Edits to a minibinder against a Mon2/Sec7/BIG1-like protein

The target was a Mon2/Sec7/BIG1-like dimerisation and cyclophilin-binding domain-containing protein from Pentapetalae.

Target sequence: MAFMAALESDLRALSAEARRRYPAVKDGAEHAILKLRSLSSPSEIVHNEDILRIFLMACEVRTVKLSVIGLSCLQKLITHDAVAPSALKEILSTLKNHAEMTDETVQLKTLQTILIVFQSHLHPENEVIAYFMFDLPRSRINYTCLPGSSHGS

Starting binder: DEALREAYRRVLRPRLRRLGELLEAYEAAGEGSEEARRLYREIMREWDDILDELRDIRERYEAALEAA

Here is the predicted structure of the unmutated complex.
């Protein structure tokens, strides 16, 4: 029940954020809203790539605001089994690209999404996801500035 | 091969559970708070530790194959 309303709210936020600079994303989000309203149940989303595709497009712009919205929506789709297994490779590619971004919020959302994918039913074997994780970038945190790491004599 | 897969599961499950706990704590902390900043650093350190452990497991497995 709340899932469909949350998706529509996210699509509205995406459309508003993309309105001035990313008209393809704005138009895609508005199209996806119409699609979402035409569906009889959440289970039909898995057969409608327009909804998944617009969130991936939002991430591919690589701005903080669009990425946060796109990743948040991906998480909702994955946790509600609204993503076909065939989309897994494209989702993982998107997550790899976002792990390279330096923004704290995007980094945390990316890790949260990876965790959700790992716990999902998108792939029956968690080992495939573990092998993908070898390709993910390390954090860019400078550990020499951490309080606990500088106390050794 | 089966030993490698089991090692991945053994390393990943507790580490990802801890990462998930840290992420939940971060969500509960106030935005911009000192606790949120500490949790962000701890989350990123845990992530790097996960990647280090996965690399170490692969290196040990490859070394065992060459010794055979």
């Amino acid at each position: 029940m709340a899932f469909m309303a949350a998706l529509e709210s996210d699509l509205r936020a995406l459309s508003a954020e993309a309105r001035r600079r990313y008209p393809a994303v704005k138009d895609g989000a508005e199209h996806a809203i119409l699609k979402l309203r035409s569906l009889s149940s959440p289970s039909e989303i898995v057969h409608n790539e327009d909804i998944l595709r617009i969130f991936l497009m939002a991430c591919e712009v690589r701005t903080v605001k669009l990425s946060v919205i796109g990743l948040s929506c991906l998480q909702k789709l994955i946790t509600h089994d609204a993503v076909a297994p065939s989309a897994l490779k494209e989702i993982l590619s998107t997550l790899k690209n976002h792990a390279e971004m330096t923004d704290e919020t995007v980094q945390l959302k990316t890790l949260q999404t990876i965790l959700i994918v790992f716990q999902s039913h998108l792939h029956p074997e968690n080992e495939v996801i573990a092998y993908f994780m070898f390709d993910l970038p390390r954090s860019r945190i400078n550990y020499t500035c951490l309080p606990g790491s500088s106390h050794g004599s | 091969d089966e030993a490698l897969r089991e090692a991945y599961r053994r390393v990943l499950r507790p580490r990802l559970r801890r990462l998930g706990e840290l992420l939940e704590a971060y969500e509960a902390a106030g935005e911009g708070s000192e606790e949120a900043r500490r949790l962000y650093r701890e989350i990123m350190r845990e992530w790097d530790d996960i990647l280090d452990e996965l690399r170490d497991i692969r290196e040990r497995y490859e070394a065992a194959l060459e010794a055979a």

Every structure here was predicted, and every verdict on binding was computed from those models rather than measured.

The first mutant, L16Q/R58M, changed a helix 1 leucine lying against the target's L115 and F118 and a helix 2 arginine resting on its F134. It was predicted to underperform the starting binder, which remained the template. No reliable binding arrangement emerged. Glutamine probably suited that nonpolar patch poorly, although either edit could have been responsible.

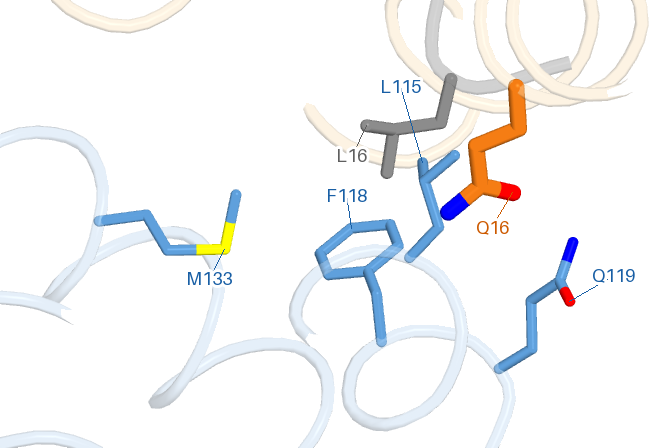
L16Q beside target L115, F118, Q119 and M133, with the old side chain gray, the new one orange and target residues blue. These views use one predicted model apiece and draw its polar contacts as dashes; the text counts only contacts that most of the models share.

Y26N replaced a helix 1 tyrosine that hydrogen-bonded to the target's E104 and leaned on its L108. The modelled complex bound more tightly, and this mutant became the template. The asparagine only grazed L108, while the binder's distant R58 picked up target M133. Local contacts did not explain the gain; perhaps removing the ring let the helices settle differently.

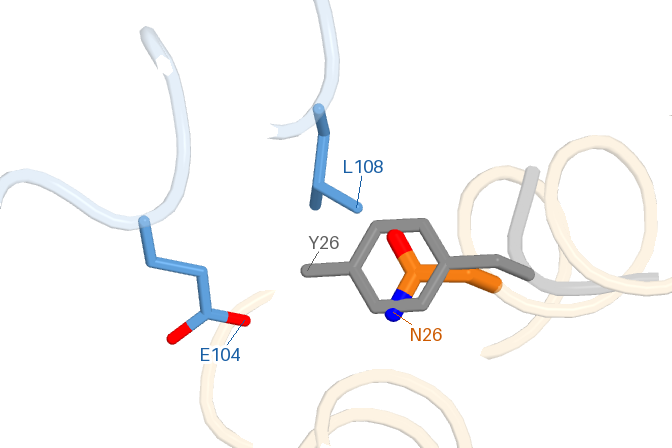
Y26N with target E104 and L108.

Y40F took the hydroxyl off a helix 2 tyrosine that touched the target's E104, Q107, L108 and I141 and hydrogen-bonded to Q107. The edit was computed to be neutral for affinity and was not kept. Phenylalanine retained E104 and L108, suggesting that the hydrogen bond was dispensable.

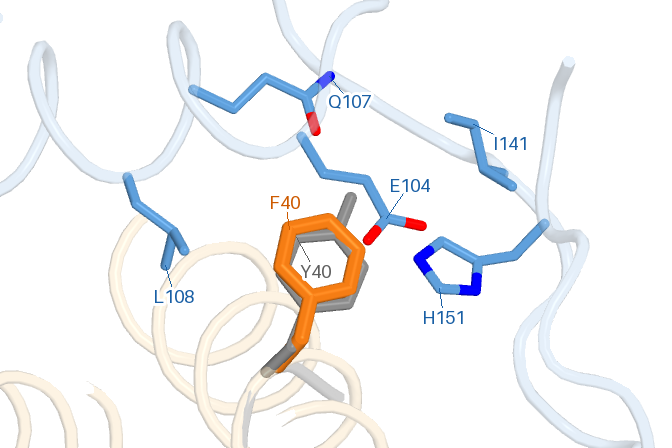
Y40F with target E104, Q107, L108, I141 and H151.

Y40F/L54M paired the same edit with one at a helix 2 leucine that just brushed the target's M133. Predicted binding roughly matched the template, which stayed. The methionine packed against M133, and the phenylalanine again gave up the bond to target Q107. The binder's D48 also traded packing for a hydrogen bond, so small gains and losses may have cancelled.

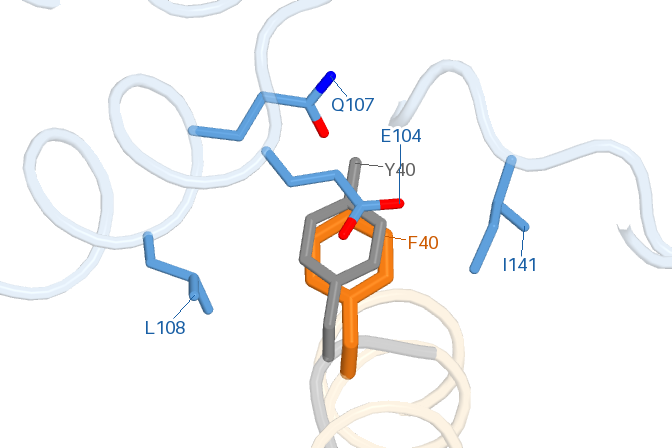
Y40F in the double mutant, with target E104, Q107, L108 and I141.

L23Y altered a helix 1 leucine seated among the target's L108, L111 and Q112. The complex was predicted to bind far less tightly than the template, and the binder could not be placed with confidence. A rigid ring with a polar tip was probably too much for a site that accommodated leucine.

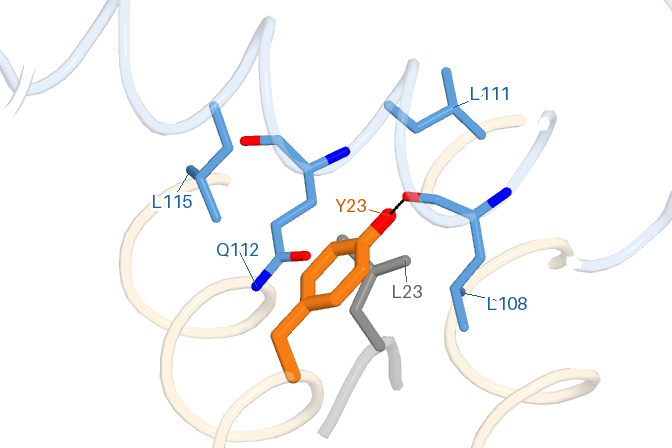
L23Y with target L108, L111, Q112 and L115.

W47F/D48E changed neighbours in helix 2. The tryptophan touched the target's L111, I114 and L136 and hydrogen-bonded to its P137 backbone; the aspartate met target R138, S139 and Y143, bonding to the S139 backbone. Computed affinity fell sharply. The binder shifted and both bonds vanished, though phenylalanine still reached target L111, M133 and L136. It lacks the indole's hydrogen-bond donor, and glutamate may have been too long to stand in for aspartate.

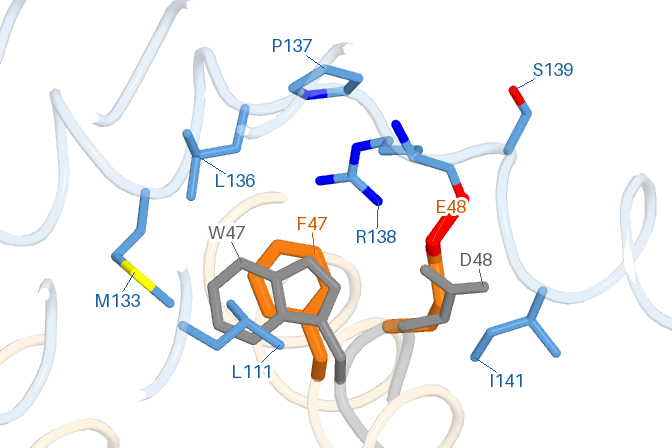
W47F/D48E with target L111, M133, L136, P137, R138, S139 and I141.

D1Y/Y8T replaced the binder's first residue, which had no lasting contact, and a helix 1 tyrosine lying on the target's I129 and M133. This mutant fell far behind the template in predicted binding. The new tyrosine found no partner, and threonine reached only I129. Losing the ring at position 8 seemed the likelier cause, but it was not tested alone.

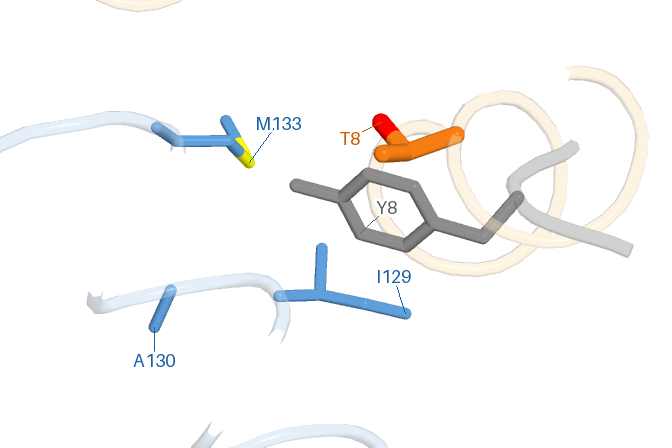
Y8T with target I129, A130 and M133.

N26I/R58Y changed the asparagine grazing the target's L108 and the arginine spanning its M133 and F134. Modelled binding was much weaker than the template's. Isoleucine packed against L108, but tyrosine kept only M133, and the binder's L19 and L23 lost target L115 and L111, respectively. The added contact may have come at the expense of helix 1's overall fit.

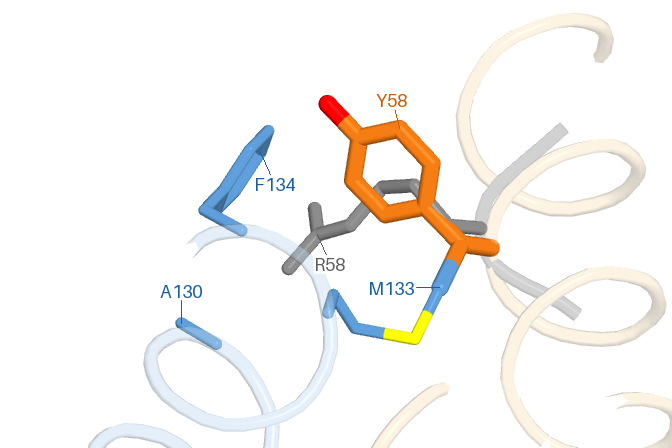
R58Y with target A130, M133 and F134.

L51N/R58M replaced that arginine together with a helix 2 leucine touching the target's L136 and R138. The pair strongly reduced predicted affinity. The binder moved, and neither new side chain held a steady contact. Stripping packing from two places along the same helix probably unseated it.

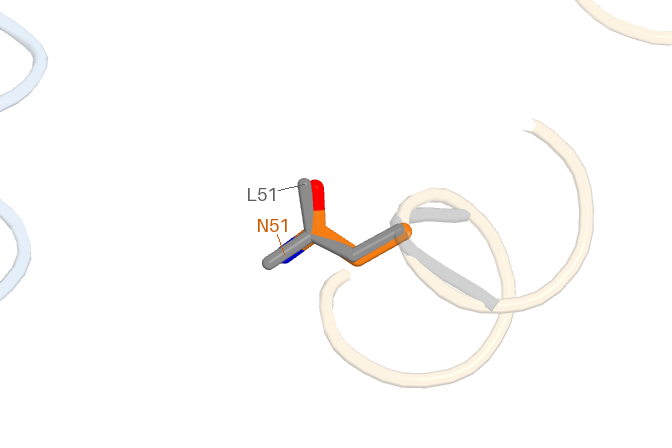
L51N, with the old binder laid onto the new pose and no target residue near enough to draw.

D48L/L54F removed the aspartate bonded to the target's S139 backbone and enlarged the leucine skimming its M133. The mutant was predicted to perform about as well as the template and was not adopted. In a shifted pose, the new leucine made no steady contact, while phenylalanine met target F132 and M133, and the binder's I57 and Y61 gained target M133 and F134. This nonpolar packing may have offset the losses.

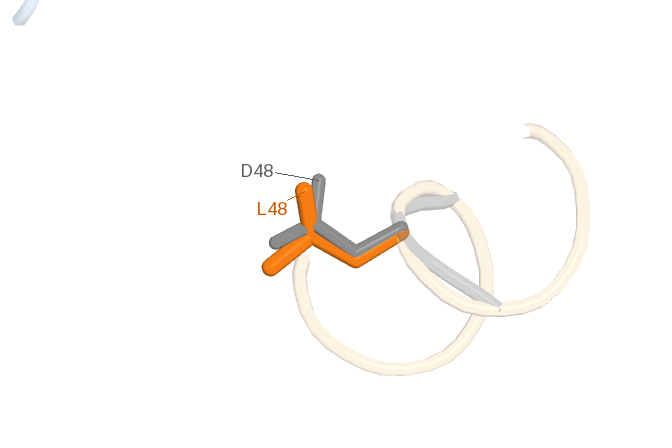
D48L, with the old binder overlaid on the new pose and no target residue close enough to show.

N26I/L54Y changed two residues in light contact, with the target's L108 and M133 respectively. The computed complex was far less tightly bound than the template. Isoleucine engaged L108 and tyrosine lay on target A130 and F134, but the binder's R9 lost its salt bridge to target E125. These changes hardly explained so large a drop, though both mutants containing N26I fared badly.

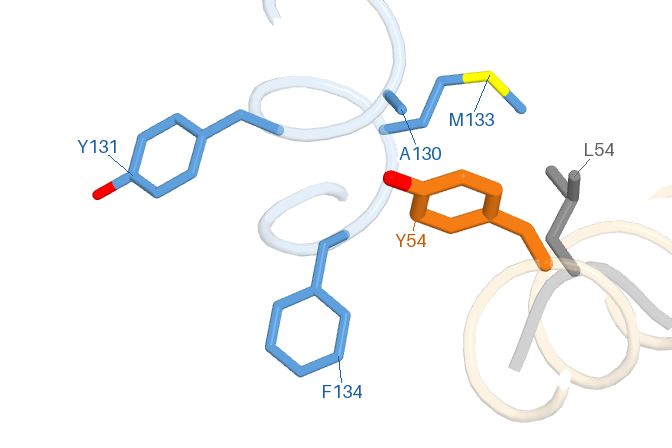
L54Y with target A130, Y131, M133 and F134.

L23F/I43M altered the leucine among the target's L108, L111 and Q112 and a helix 2 isoleucine that also touched L108. Expected affinity dropped steeply, and no dependable pose was found. As with L23Y, an aromatic ring may have crowded the site, although I43M could have contributed.

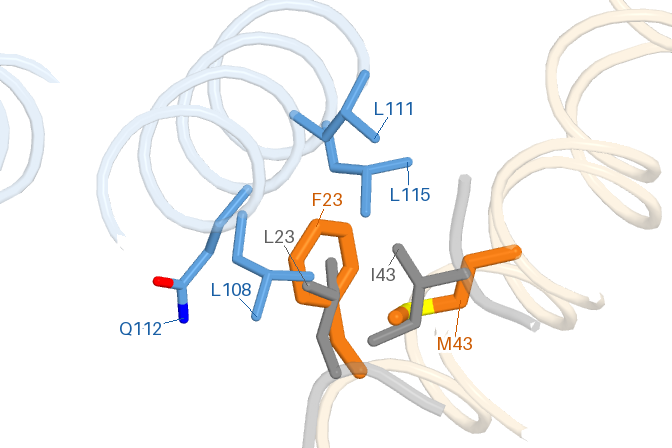
L23F/I43M with target L108, L111, Q112 and L115.

R9K/Y40Q changed the helix 1 arginine paired with the target's E125 and the tyrosine covering its E104, Q107, L108 and I141. The mutant was predicted to underperform the template badly, and its placement was uncertain. Since lysine preserved the charge, the missing ring was the more plausible cause.

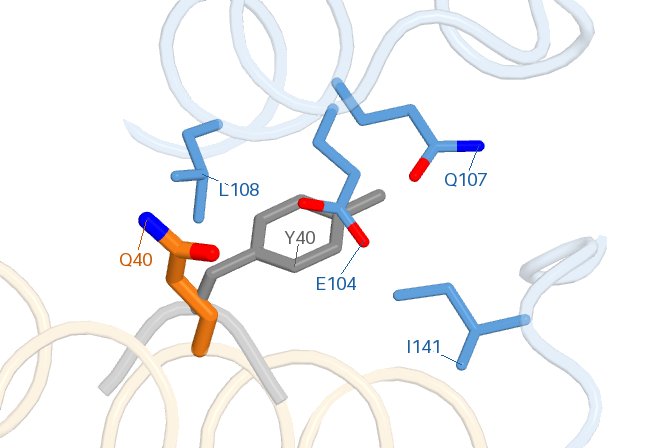
Y40Q with target E104, Q107, L108 and I141.

Y8W/L16Y enlarged two helix 1 residues, the first touching the target's I129 and M133, the second its L115 and F118. The modelled complex bound less tightly than the template. Tyrosine kept the leucine's partners and added M133, whereas tryptophan moved to target F118 and H123. Together the larger rings may have been too bulky for position 8 to stay on I129.

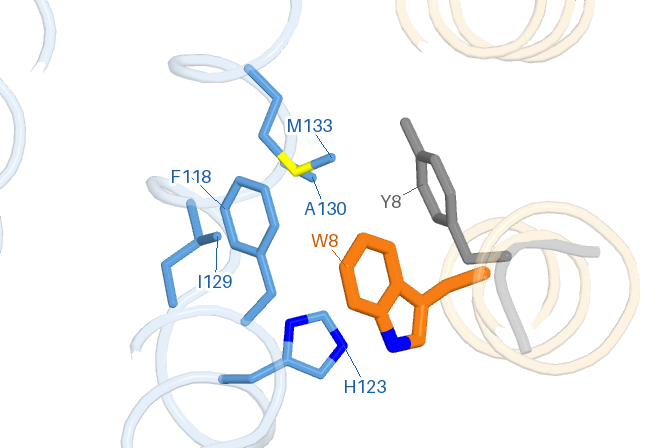
Y8W with target F118, H123, I129, A130 and M133.

Y40K put lysine in place of the tyrosine bonded to the target's Q107 and packed beside its E104 and L108. The edit was computed to reduce affinity greatly, leaving no trustworthy pose. Despite the acidic E104 nearby, this site apparently preferred a flat aromatic surface to a flexible positive charge.

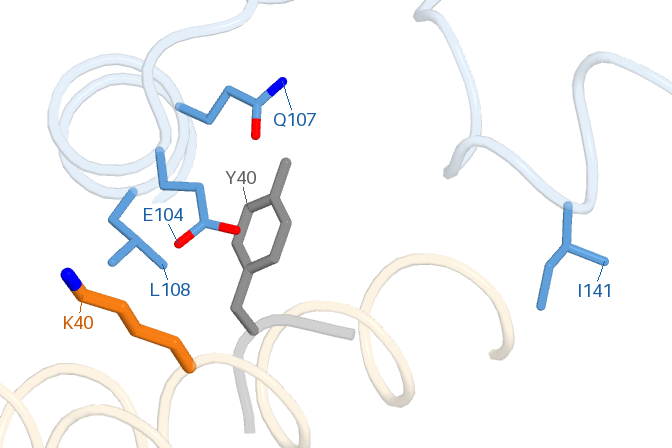
Y40K with target E104, Q107, L108 and I141.

G20L/R55E replaced a helix 1 glycine barely reaching the target's L115 and a helix 2 arginine close to its like-charged R138. Predicted binding fell far short of the template. Leucine packed against L115, but glutamate formed no salt bridge, and the binder shifted, shedding helix 2 contacts with target R138, I141 and Y143. Bulk at position 20 may have levered it away.

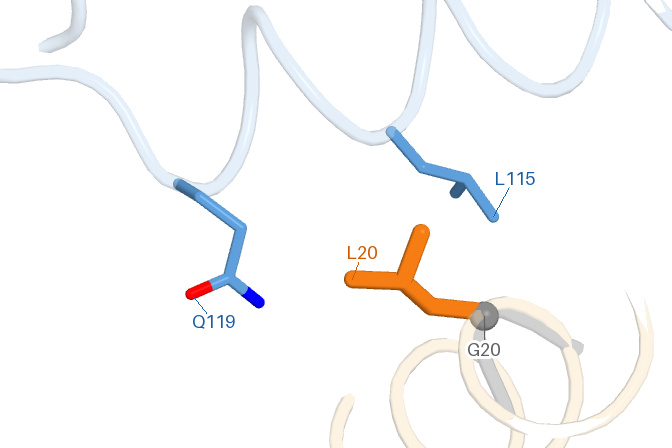
G20L with target L115 and Q119, the old binder laid onto the new pose.

Y40F/M44R removed the hydroxyl bonded to the target's Q107 and replaced a helix 2 methionine touching its Q107, L111 and I141. The complex was predicted to bind more tightly, and this mutant became the template. Arginine hydrogen-bonded to Q107 and the target's A99 backbone, while phenylalanine kept most of the ring's packing. The binder repositioned, bringing its L4 and I57 onto target M133 and losing its R9 salt bridge. Because Y40F alone had been neutral, the arginine's long reach and hydrogen bonds probably supplied the gain.

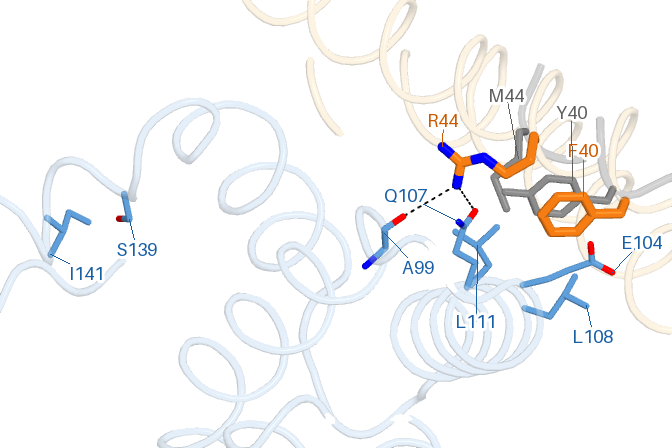
Y40F/M44R with target A99, E104, Q107, L108, L111, S139 and I141.

Y8F/L54M changed the tyrosine now lying on the target's E125 and I129 and the leucine now against its F132. The pair enhanced computed affinity and was carried into the template. Phenylalanine added target N126, and methionine spread across target F132, M133 and L136. Its flexible chain may have suited the new pose better than the earlier one, but neither edit could be credited separately.

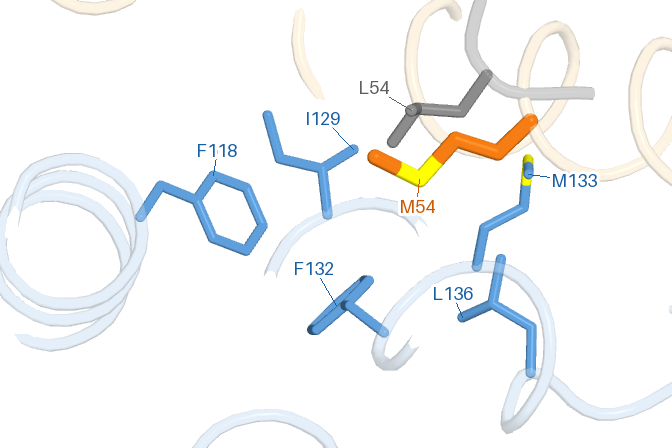
L54M with target F118, I129, F132, M133 and L136.

F8N/W47M replaced the phenylalanine on the target's E125, N126 and I129 and the tryptophan against its L111, I114 and F132. The mutant was predicted to bind far worse than the template and could not be reliably positioned. Removing a ring from each helix probably sacrificed too much nonpolar packing.

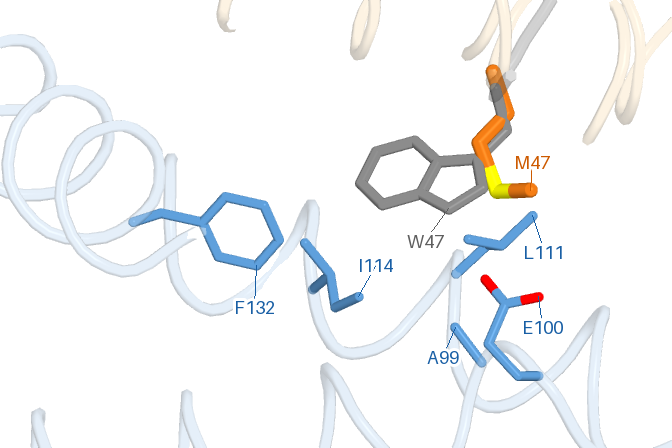
W47M with target A99, E100, L111, I114 and F132, the mutant laid onto the earlier design's pose.

The best design overall was therefore Y8F/Y26N/Y40F/M44R/L54M, with a confidently modelled interface and far better predicted binding than the start.

Final binder: DEALREAFRRVLRPRLRRLGELLEANEAAGEGSEEARRLFREIRREWDDILDEMRDIRERYEAALEAA

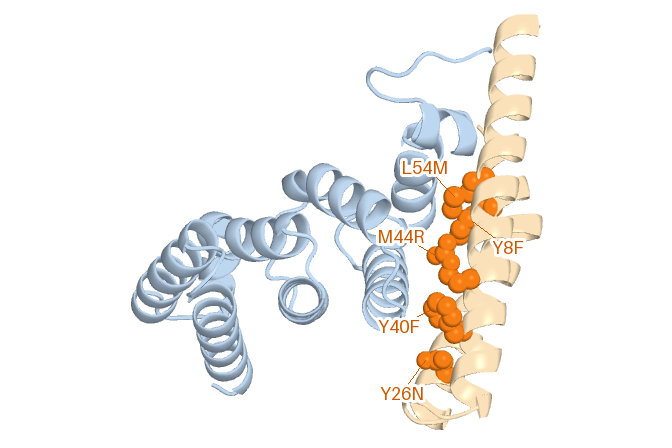
The final complex, with the target pale blue, the binder pale orange and side chains that differ from the start as orange spheres.

The predictions favored a largely nonpolar face spanning both binder helices. On helix 1, that meant phenylalanine at 8 against target I129, leucine at 16 against target L115 and F118, leucine at 23 against target L111 and Q112, and a modest asparagine at 26. On helix 2, it meant an aromatic ring at 40 over target L108, tryptophan at 47 against target L111, I114 and F132, and nonpolar chains at 51 and 54 near target L136. Arginines supplied the hydrogen bonds, from position 44 to target A99 and Q107, and from 55 and 58 to the target backbone at M133, L136 and P137.

The predictions most clearly disfavored aromatic bulk at binder position 23 and a flexible polar or charged side chain at 40. Paired edits also argued, less directly, against removing the rings at 8 and 47, putting polar groups at 16 or 51, enlarging the glycine at 20, placing isoleucine at 26 or replacing the arginine at 58.